# Side-chain swaps in a minibinder against an Aeromonas helix-turn-helix regulator

A tyrosine stands out among the alanines and leucines of one helix in the target, a helix-turn-helix transcriptional regulator from Aeromonas, offering both an aromatic ring and a hydrogen-bonding hydroxyl. Every structure and binding outcome described here was computed, and none was measured.

Target sequence, possibly a single domain: MIRAYIDDDDRAYVLAVKQNLAGVLARRGLSLDDVSDATGIPEPSLRRWLSPRTQTFMPLHAARRICQAIGIEIADMLMPVSQRGDDPILQAFLALPPALAELAVRYAYDAAEACGTPVRAPPEL

Starting binder, 82 residues: NSEEELLELFNEIILIVIELLASLGILSEDAAKKVKKYVKEEEDKITEDFVKKVSELYRGLGEEEKAKEIEKIYEEYLKRKR

Backbone model:
Amino acid sequence: MIRAYIDDDDRAYVLAVKQNLAGVLARRGLSLDDVSDATGIPEPSLRRWLSPRTQTFMPLHAARRICQAIGIEIADMLMPVSQRGDDPILQAFLALPPALAELAVRYAYDAAEACGTPVRAPPEL
Amino acid sequence: NSEEELLELFNEIILIVIELLASLGILSEDAAKKVKKYVKEEEDKITEDFVKKVSELYRGLGEEEKAKEIEKIYEEYLKRKR
Repeated sequence: MIRAYIDDDDRAYVLAVKQNLAGVLARRGLSLDDVSDATGIPEPSLRRWLSPRTQTFMPLHAARRICQAIGIEIADMLMPVSQRGDDPILQAFLALPPALAELAVRYAYDAAEACGTPVRAPPEL
Repeated sequence: NSEEELLELFNEIILIVIELLASLGILSEDAAKKVKKYVKEEEDKITEDFVKKVSELYRGLGEEEKAKEIEKIYEEYLKRKR
């Protein structure tokens, strides 16, 4: 873990994303065992990644597999309501149907490519 | 109207997604500023492409009325802008 490039704001965001996913699971009545069964990801790994006591977030491929299994878009996972509070533009984004939220994310990634800006791959396992 | 609101806000929504990518460390803060500037400069092209893609999405889902509505709203948007 490279301590110098992760600050307290980054850690708070990661915790908010974890809480957002936990909230989605709770609203749908899904346990971590249900997610484990649906994705093939071991339940201890899911518990560790969602723990508020760790700073580790899950690998991107795991996040995608979870989103596919429970039928949400990755944008639904990444945009915790609690992090942005009263921002009306953020609220508009969170209210989008999943297909439109995904399109907004695609435009952001396409714009980064057009600018020649590297999009960082997640850390290797 | 939700479709009119979507069209008016979509570019701002892209900008907030770029900020969130920076917060996740996917983009550097400097890269995020550059990408946001690009989106603002290319606003008209992005809006046009968005309407086309959303219309196609709605038609693929069998939502012909919504597809026609966003297209009509876009034509009215162009008249107001010009």

That tyrosine, target Y107, initially met F10 and I14 from the binder's first helix and I46, D49 and F50 from its second. The first helix also reached target I89, L90 and F93, and the second reached target A111, A112 and C115. All swaps were made in the binder, and each trial was compared with the template, the best design up to that point.

## Trial 1: I46V and K53Y

With I46V and K53Y, predicted binding was much weaker. In the second helix, V46 still touched target Y107, while Y53 kept the lysine's contact with target L103, reached Y107 and hydrogen-bonded to target D110. Packing shifted along the first helix, where I14 and V17 left target A108, possibly offsetting those gains.

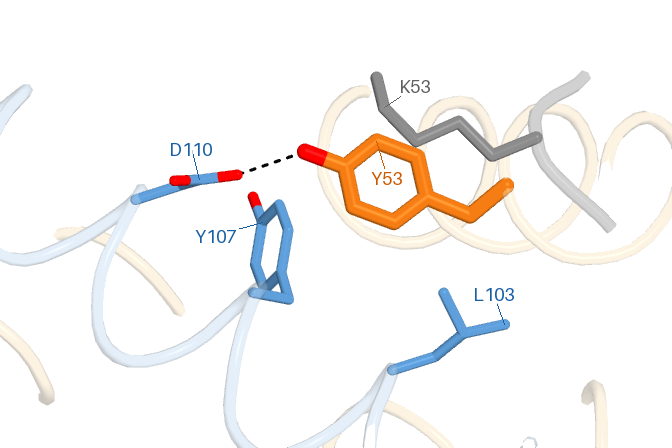
K53Y near target L103, Y107 and D110, with the old binder laid onto the new pose, the old side chain gray, the new one orange and target residues blue. Here and below, any dashes link polar atoms that lie close in one sampled model; the text follows the consensus of the predictions, so the two can differ.

## Trial 2: L20M and V39P

The calculation strongly disfavored L20M with V39P. Binder L20 had rested on target M79 and binder V39 had grazed target A111, but the variant could not be placed reliably. Proline lacks the backbone NH that a helix uses, so disruption of the second helix was a plausible cause.

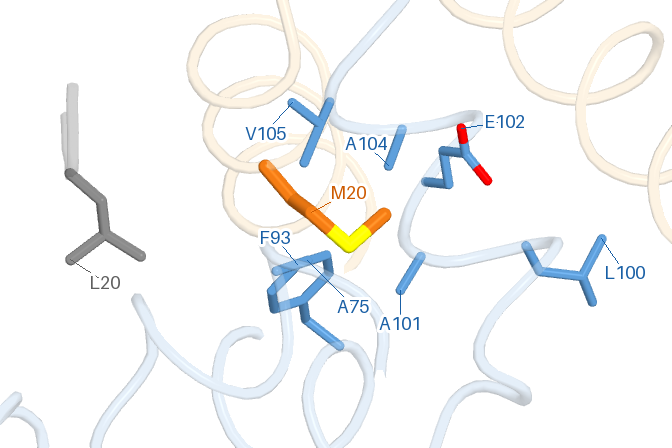
L20M laid onto the earlier pose, with target F93, A101 and V105.

## Trial 3: I13V, I16V and I26V

The variant carrying I13V, I16V and I26V ranked lower. In the first helix, V13 held target F93 but lost A92 and L96, while V16 stayed on target I89 and L90. In the loop, V26 kept its backbone hydrogen bond with target R120 and added packing. The pose shifted, perhaps because valine filled less space at position 13.

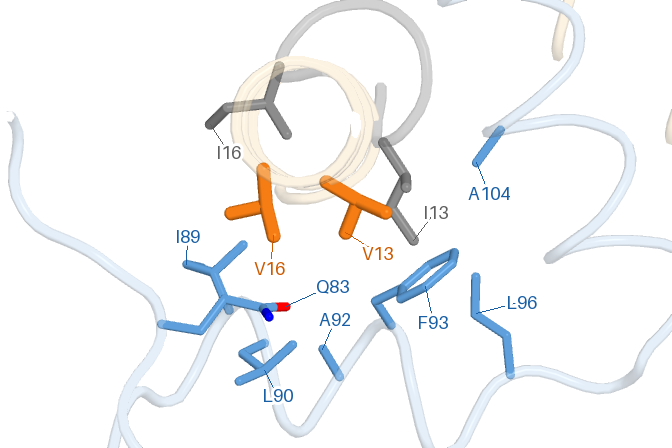
I13V and I16V with target I89, L90, A92, F93 and L96.

## Trial 4: E12F and F50Y

Predicted affinity fell sharply with E12F and F50Y. Binder E12 had lain against target I89, and binder F50 against target L103 and Y107. No dependable pose emerged. An added hydroxyl may have suited that nonpolar contact poorly, although the swaps were not separated.

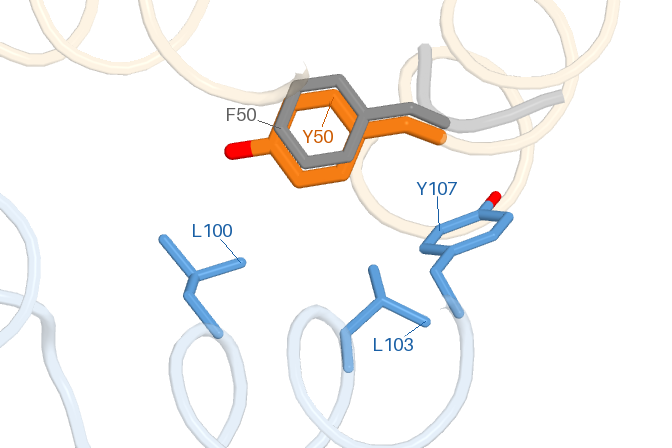
F50Y laid onto the earlier pose, with target L100, L103 and Y107.

## Trial 5: N1Q, E42K and L57F

Together, N1Q, E42K and L57F were predicted to be very damaging. Positions 1 and 42 had no stable target contact before or after. In the second helix, F57 packed against target A99, which leucine had only brushed, and binder F50 lost its backbone hydrogen bond to target Y107. These modest changes did not fully explain the drop.

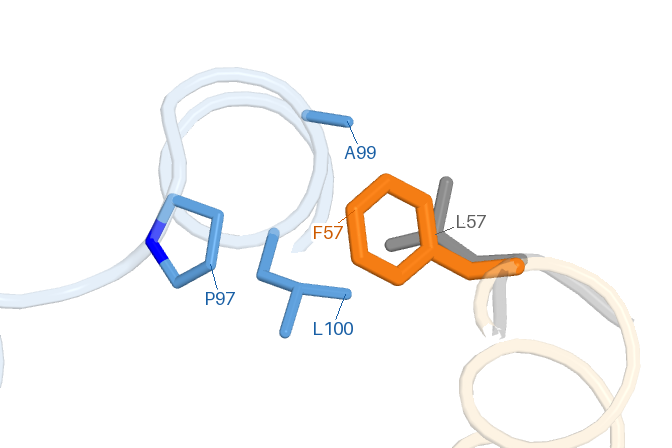
L57F with target P97, A99 and L100, the old binder laid onto the new pose.

## Trial 6: I13M and I14M

I13M with I14M ranked far lower. The isoleucines had covered target A92, F93 and L96 from position 13, and target Y107 and A108 from position 14. The variant's placement was uncertain, suggesting that flexible methionines fitted this central stretch less well than branched side chains.

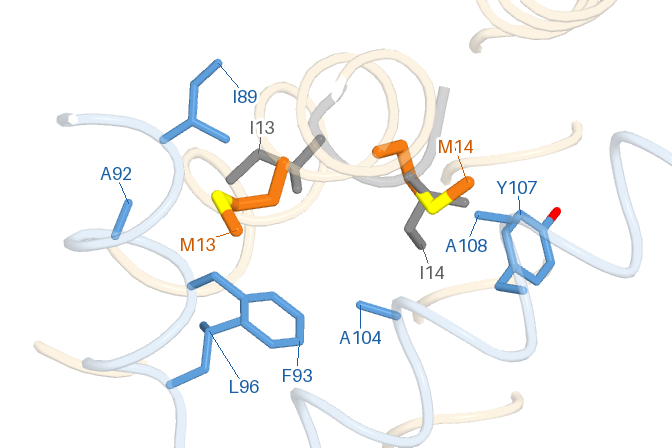
I13M and I14M with target A92, F93, L96, Y107 and A108.

## Trial 7: V17S and L27N

Predicted binding weakened greatly after V17S and L27N. Binder V17 had sat among target F93, V105 and A108, and loop residue L27 had skimmed target A112, P118 and V119. No reliable complex was obtained, probably because small polar groups were poor partners for these hydrophobic surfaces.

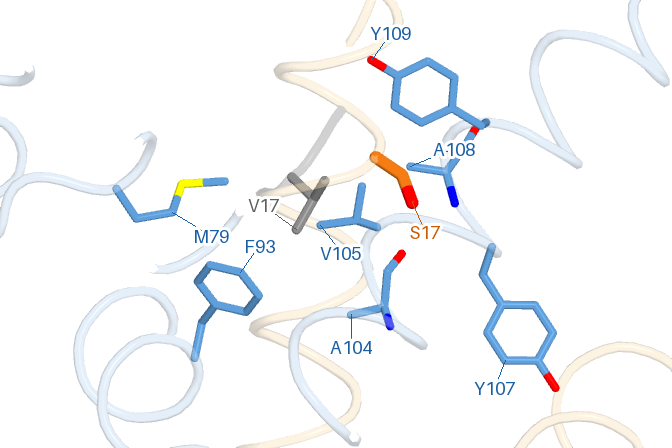
V17S laid onto the earlier pose, with target F93, V105 and A108.

## Trial 8: L27Y, V35A and D49E

L27Y, V35A and D49E were jointly disfavored by the calculation. Binder Y27 gained packing and a hydrogen bond to the backbone of target A108. In the second helix, however, A35 kept target A111 but lost A112 and C115, and both E49 and F50 lost hydrogen bonds to target Y107. These losses apparently outweighed the gain in the loop.

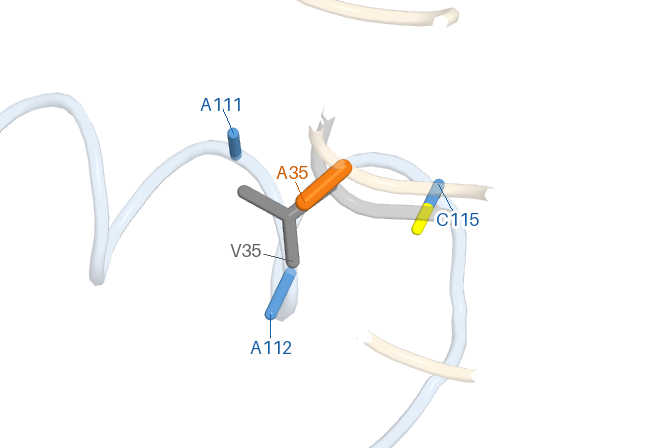
V35A with target A111, A112 and C115, the old binder laid onto the new pose.

## Trial 9: G25D, K34L and K53W

G25D, K34L and K53W brought a steep fall in predicted affinity. Binder G25 had made no lasting contact, K34 had grazed target C115, and K53 had packed on target L103. Without a trustworthy pose, the cause remained unclear, though removing a loop glycine or adding a bulky indole could each have strained the fit.

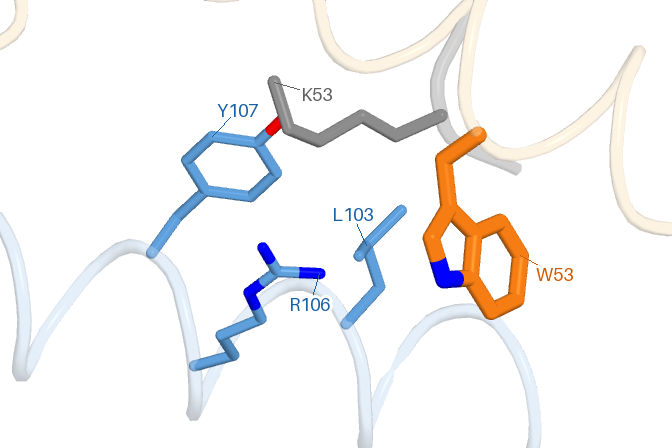
K53W with target L103, R106 and Y107.

## Trial 10: E12P, L20M and E42K

E12P, L20M and E42K were predicted to be tolerated, ranking about level with the template, which was retained. Binder P12 still touched target I89, and K42 remained clear of the target. Binder M20 exchanged target M79 for Q19 and F93, while F50 stopped packing on target Y107. Gains and losses may have cancelled.

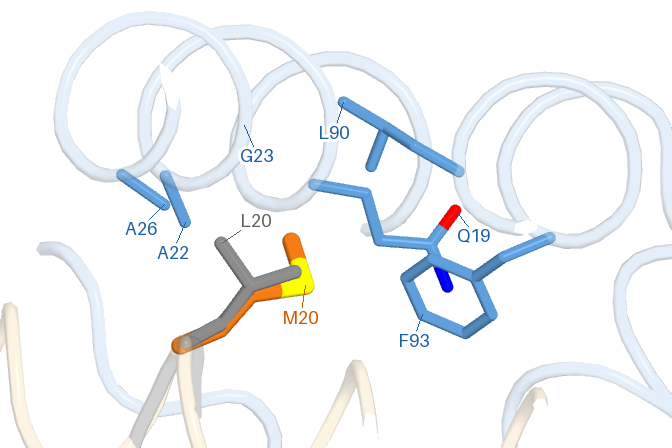
L20M with target Q19, A22, G23, A26 and F93, the old binder laid onto the new pose.

## Trial 11: I14V, I26E and K53L

The combination of I14V, I26E and K53L ranked much lower. Binder V14 added target A104 and L53 added target L100, but E26 touched target V119 without the earlier backbone bond to R120. Binder F10 and F50 both left target Y107, which likely cost more than the new packing returned.

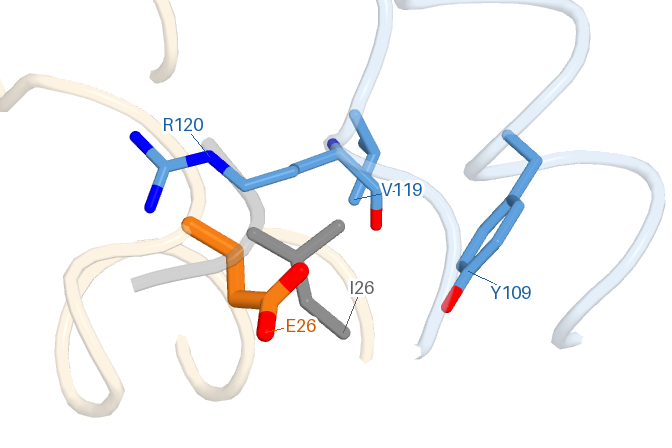
I26E with target Y109, V119 and R120.

## Trial 12: L6W, V35S and Y58P

With L6W, V35S and Y58P, the predicted damage was severe. Binder W6 packed on target L100, which leucine had scarcely reached. Like alanine before it, S35 kept only target A111. Position 58 stayed off the interface, but proline there may have destabilized the second helix.

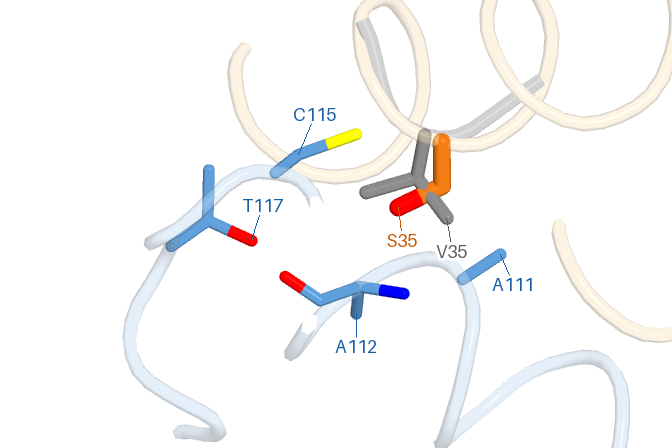
V35S with target A111, A112 and C115, the old binder laid onto the new pose.

## Trial 13: I16L and L20M

Predicted binding was stronger with I16L and L20M, and this variant became the template. Binder L16 kept target I89 and L90 and added R27 and F93. Binder M20 left target M79 for Q19, A22, G23, A26, F93 and L125. Nearby, binder S23 hydrogen-bonded to the backbone of target L30 and L32, and binder L24 packed on L32.

The first helix thus engaged the target's N-terminal region more broadly. L20M had brought no net gain with other partners, so the benefit may have depended on the pair.

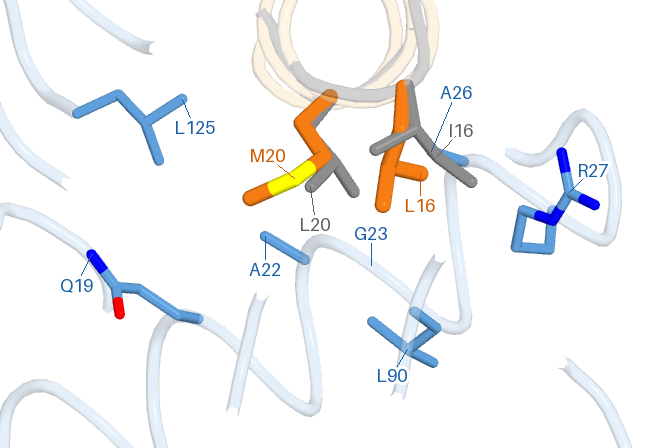
L20M and I16L with target Q19, A22, G23, A26, R27, L90 and L125, the old binder laid onto the new pose.

## Trial 14: L21R, D49W and V54A

L21R, D49W and V54A were heavily disfavored by the calculation. Binder L21 had packed on target Y109 and L125, D49 had hydrogen-bonded to target Y107, and V54 had touched target L100. The pose became unreliable, plausibly from putting charge on a hydrophobic patch and removing the carboxylate beside Y107.

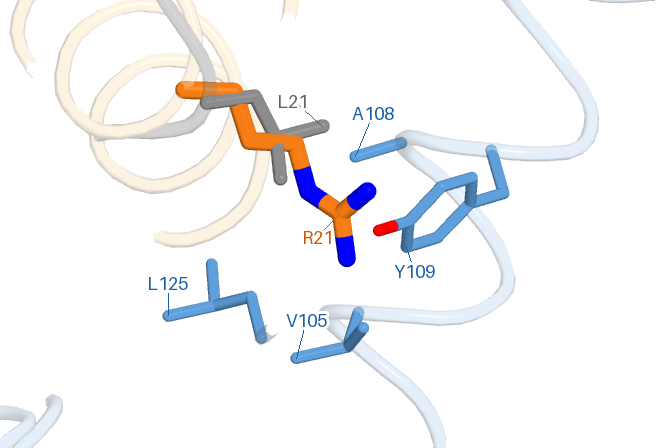
L21R laid onto the earlier pose, with target V105, A108, Y109 and L125.

## Trial 15: E12K and L16I

Predicted affinity fell with E12K and L16I. Binder K12 still met target I89, but I16 kept only I89 of the leucine's partners. Binder M20, though unchanged, lost target A22, G23 and A26. This supported the idea that leucine at 16 helped seat the methionine, although the charge reversal could also have contributed.

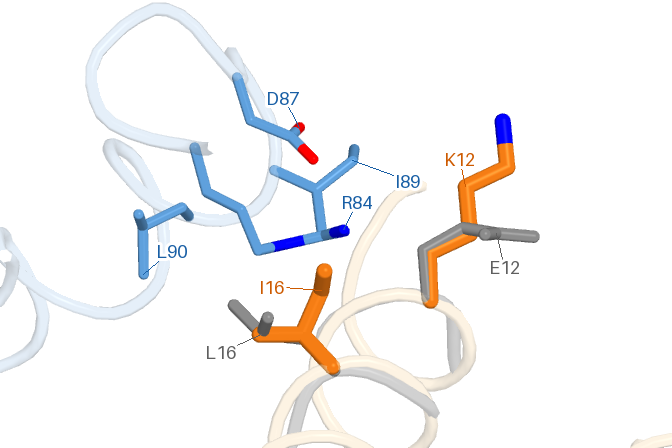
L16I and E12K with target R84, D87, I89 and L90, the old binder laid onto the new pose.

## Trial 16: L6I, I14L and L21M

L6I, I14L and L21M were predicted to be advantageous, and all were carried forward. Along the first helix, I6 firmed up a marginal contact with target L96, L14 retained target Y107 and A108, and M21 kept target Y109 while trading L125 for A108. Binder I26 picked up target L125, whereas I13 lost target L96 and L16 lost target F93. The gain probably reflected a finer hydrophobic fit, with no single swap isolated.

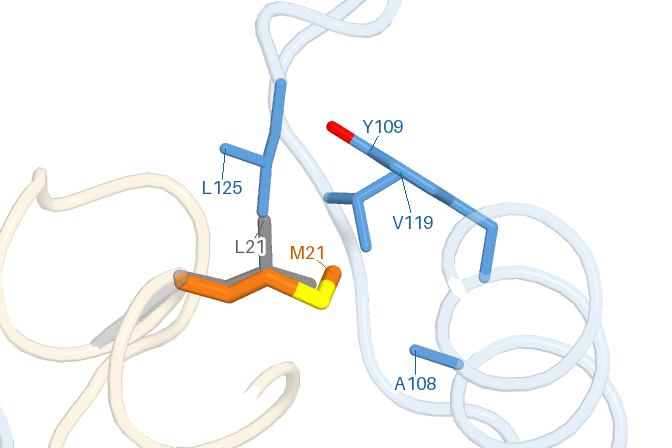
L21M with target A108, Y109, V119 and L125.

## Trial 17: E19T, K34T and D49E

E19T, K34T and D49E ranked far below the template. Binder T19 and T34 made firmer contacts with target A26 and C115, respectively, but binder I26 lost target E124 and L125. Binder E49 kept its backbone bond to target Y107 and lost the side-chain bond, suggesting that glutamate was too long for that geometry.

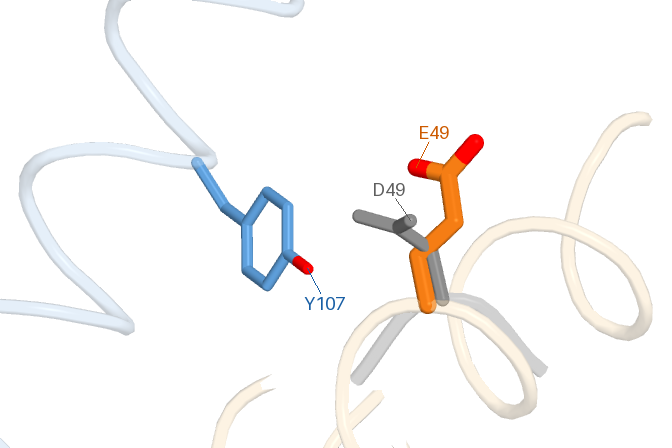
D49E with target Y107.

## Trial 18: E12Y, I13L and K53Y

Predicted binding was far weaker with E12Y, I13L and K53Y. The original residues had contacted target I89, the A92/F93 patch and L103, respectively, and the variant found no convincing pose. Earlier variants altered at 13 or 53 had also ranked lower, so either position could have been responsible.

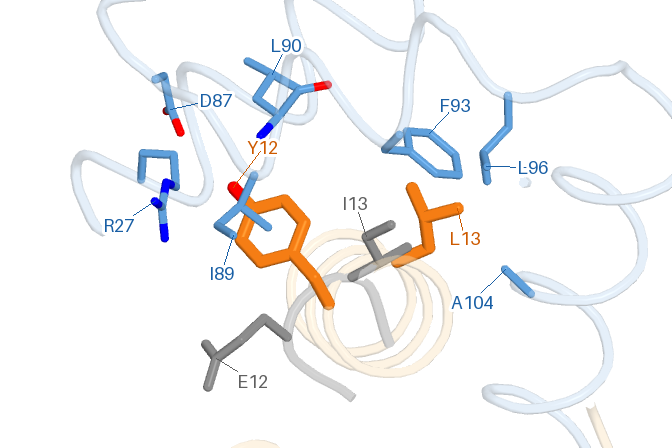
I13L and E12Y laid onto the earlier pose, with target R27, I89, L90, F93 and L96.

## Trial 19: L9M, D49E and F50W

L9M, D49E and F50W lowered predicted affinity. Binder M9 packed more firmly on target I89 and A92, but E49 made no hydrogen bond to target Y107. Binder W50 kept target L103 and exchanged Y107 for A104, and binder F10 also left Y107. Loosening around the tyrosine was the likeliest explanation.

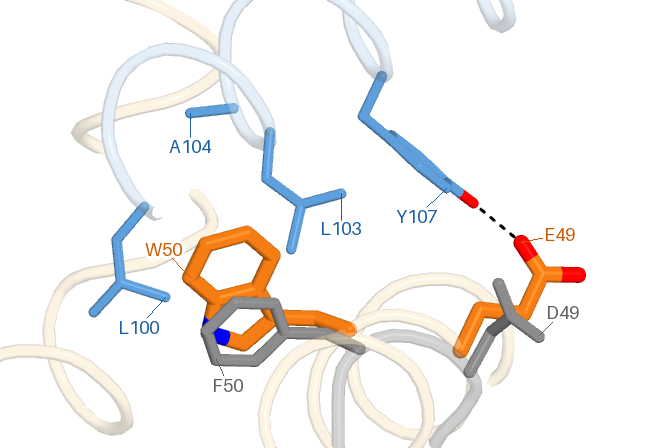
F50W and D49E with target L100, L103, A104 and Y107.

## The final design

The best design came from trial 16 and carried L6I, I14L, I16L, L20M and L21M, all in the first helix. It ranked far above the start, with a confidently predicted interface.

Final sequence: NSEEEILELFNEILLLVIEMMASLGILSEDAAKKVKKYVKEEEDKITEDFVKKVSELYRGLGEEEKAKEIEKIYEEYLKRKR

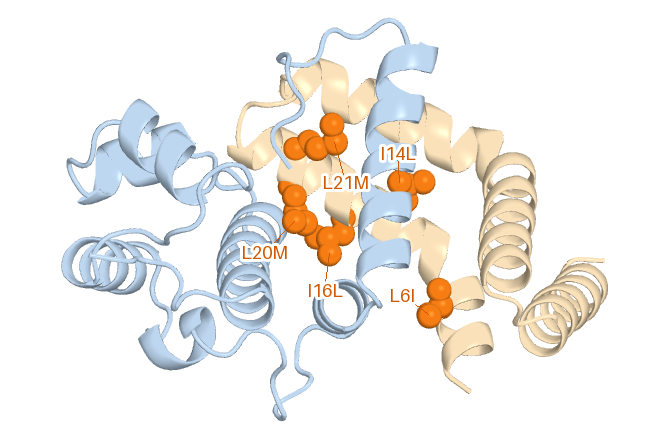
The final complex, with the target pale blue, the binder pale orange and side chains that differ from the start as orange spheres.

## What the predictions favor

Swaps were always tested in groups, so preferences at single positions are inferences. The predictions favor enclosing target Y107 with binder F10, L14, I46 and F50, with a short aspartate at 49 for hydrogen bonding. Along the first helix they favor aliphatic side chains: I6 on target L96, I13 and V17 around target F93, and M21 on target A108 and Y109. Binder L16 and M20 together extend that surface to the target helix bearing A22 and A26, while binder V35 covers target A111, A112 and C115.

The predictions disfavor variants with polar or charged residues at binder positions 17, 21 and 26, smaller side chains at 35, larger rings at 50, proline in the second helix, or replacements for I13, D49 and K53. Extra contacts elsewhere did not raise predicted affinity when the hold on target Y107 loosened.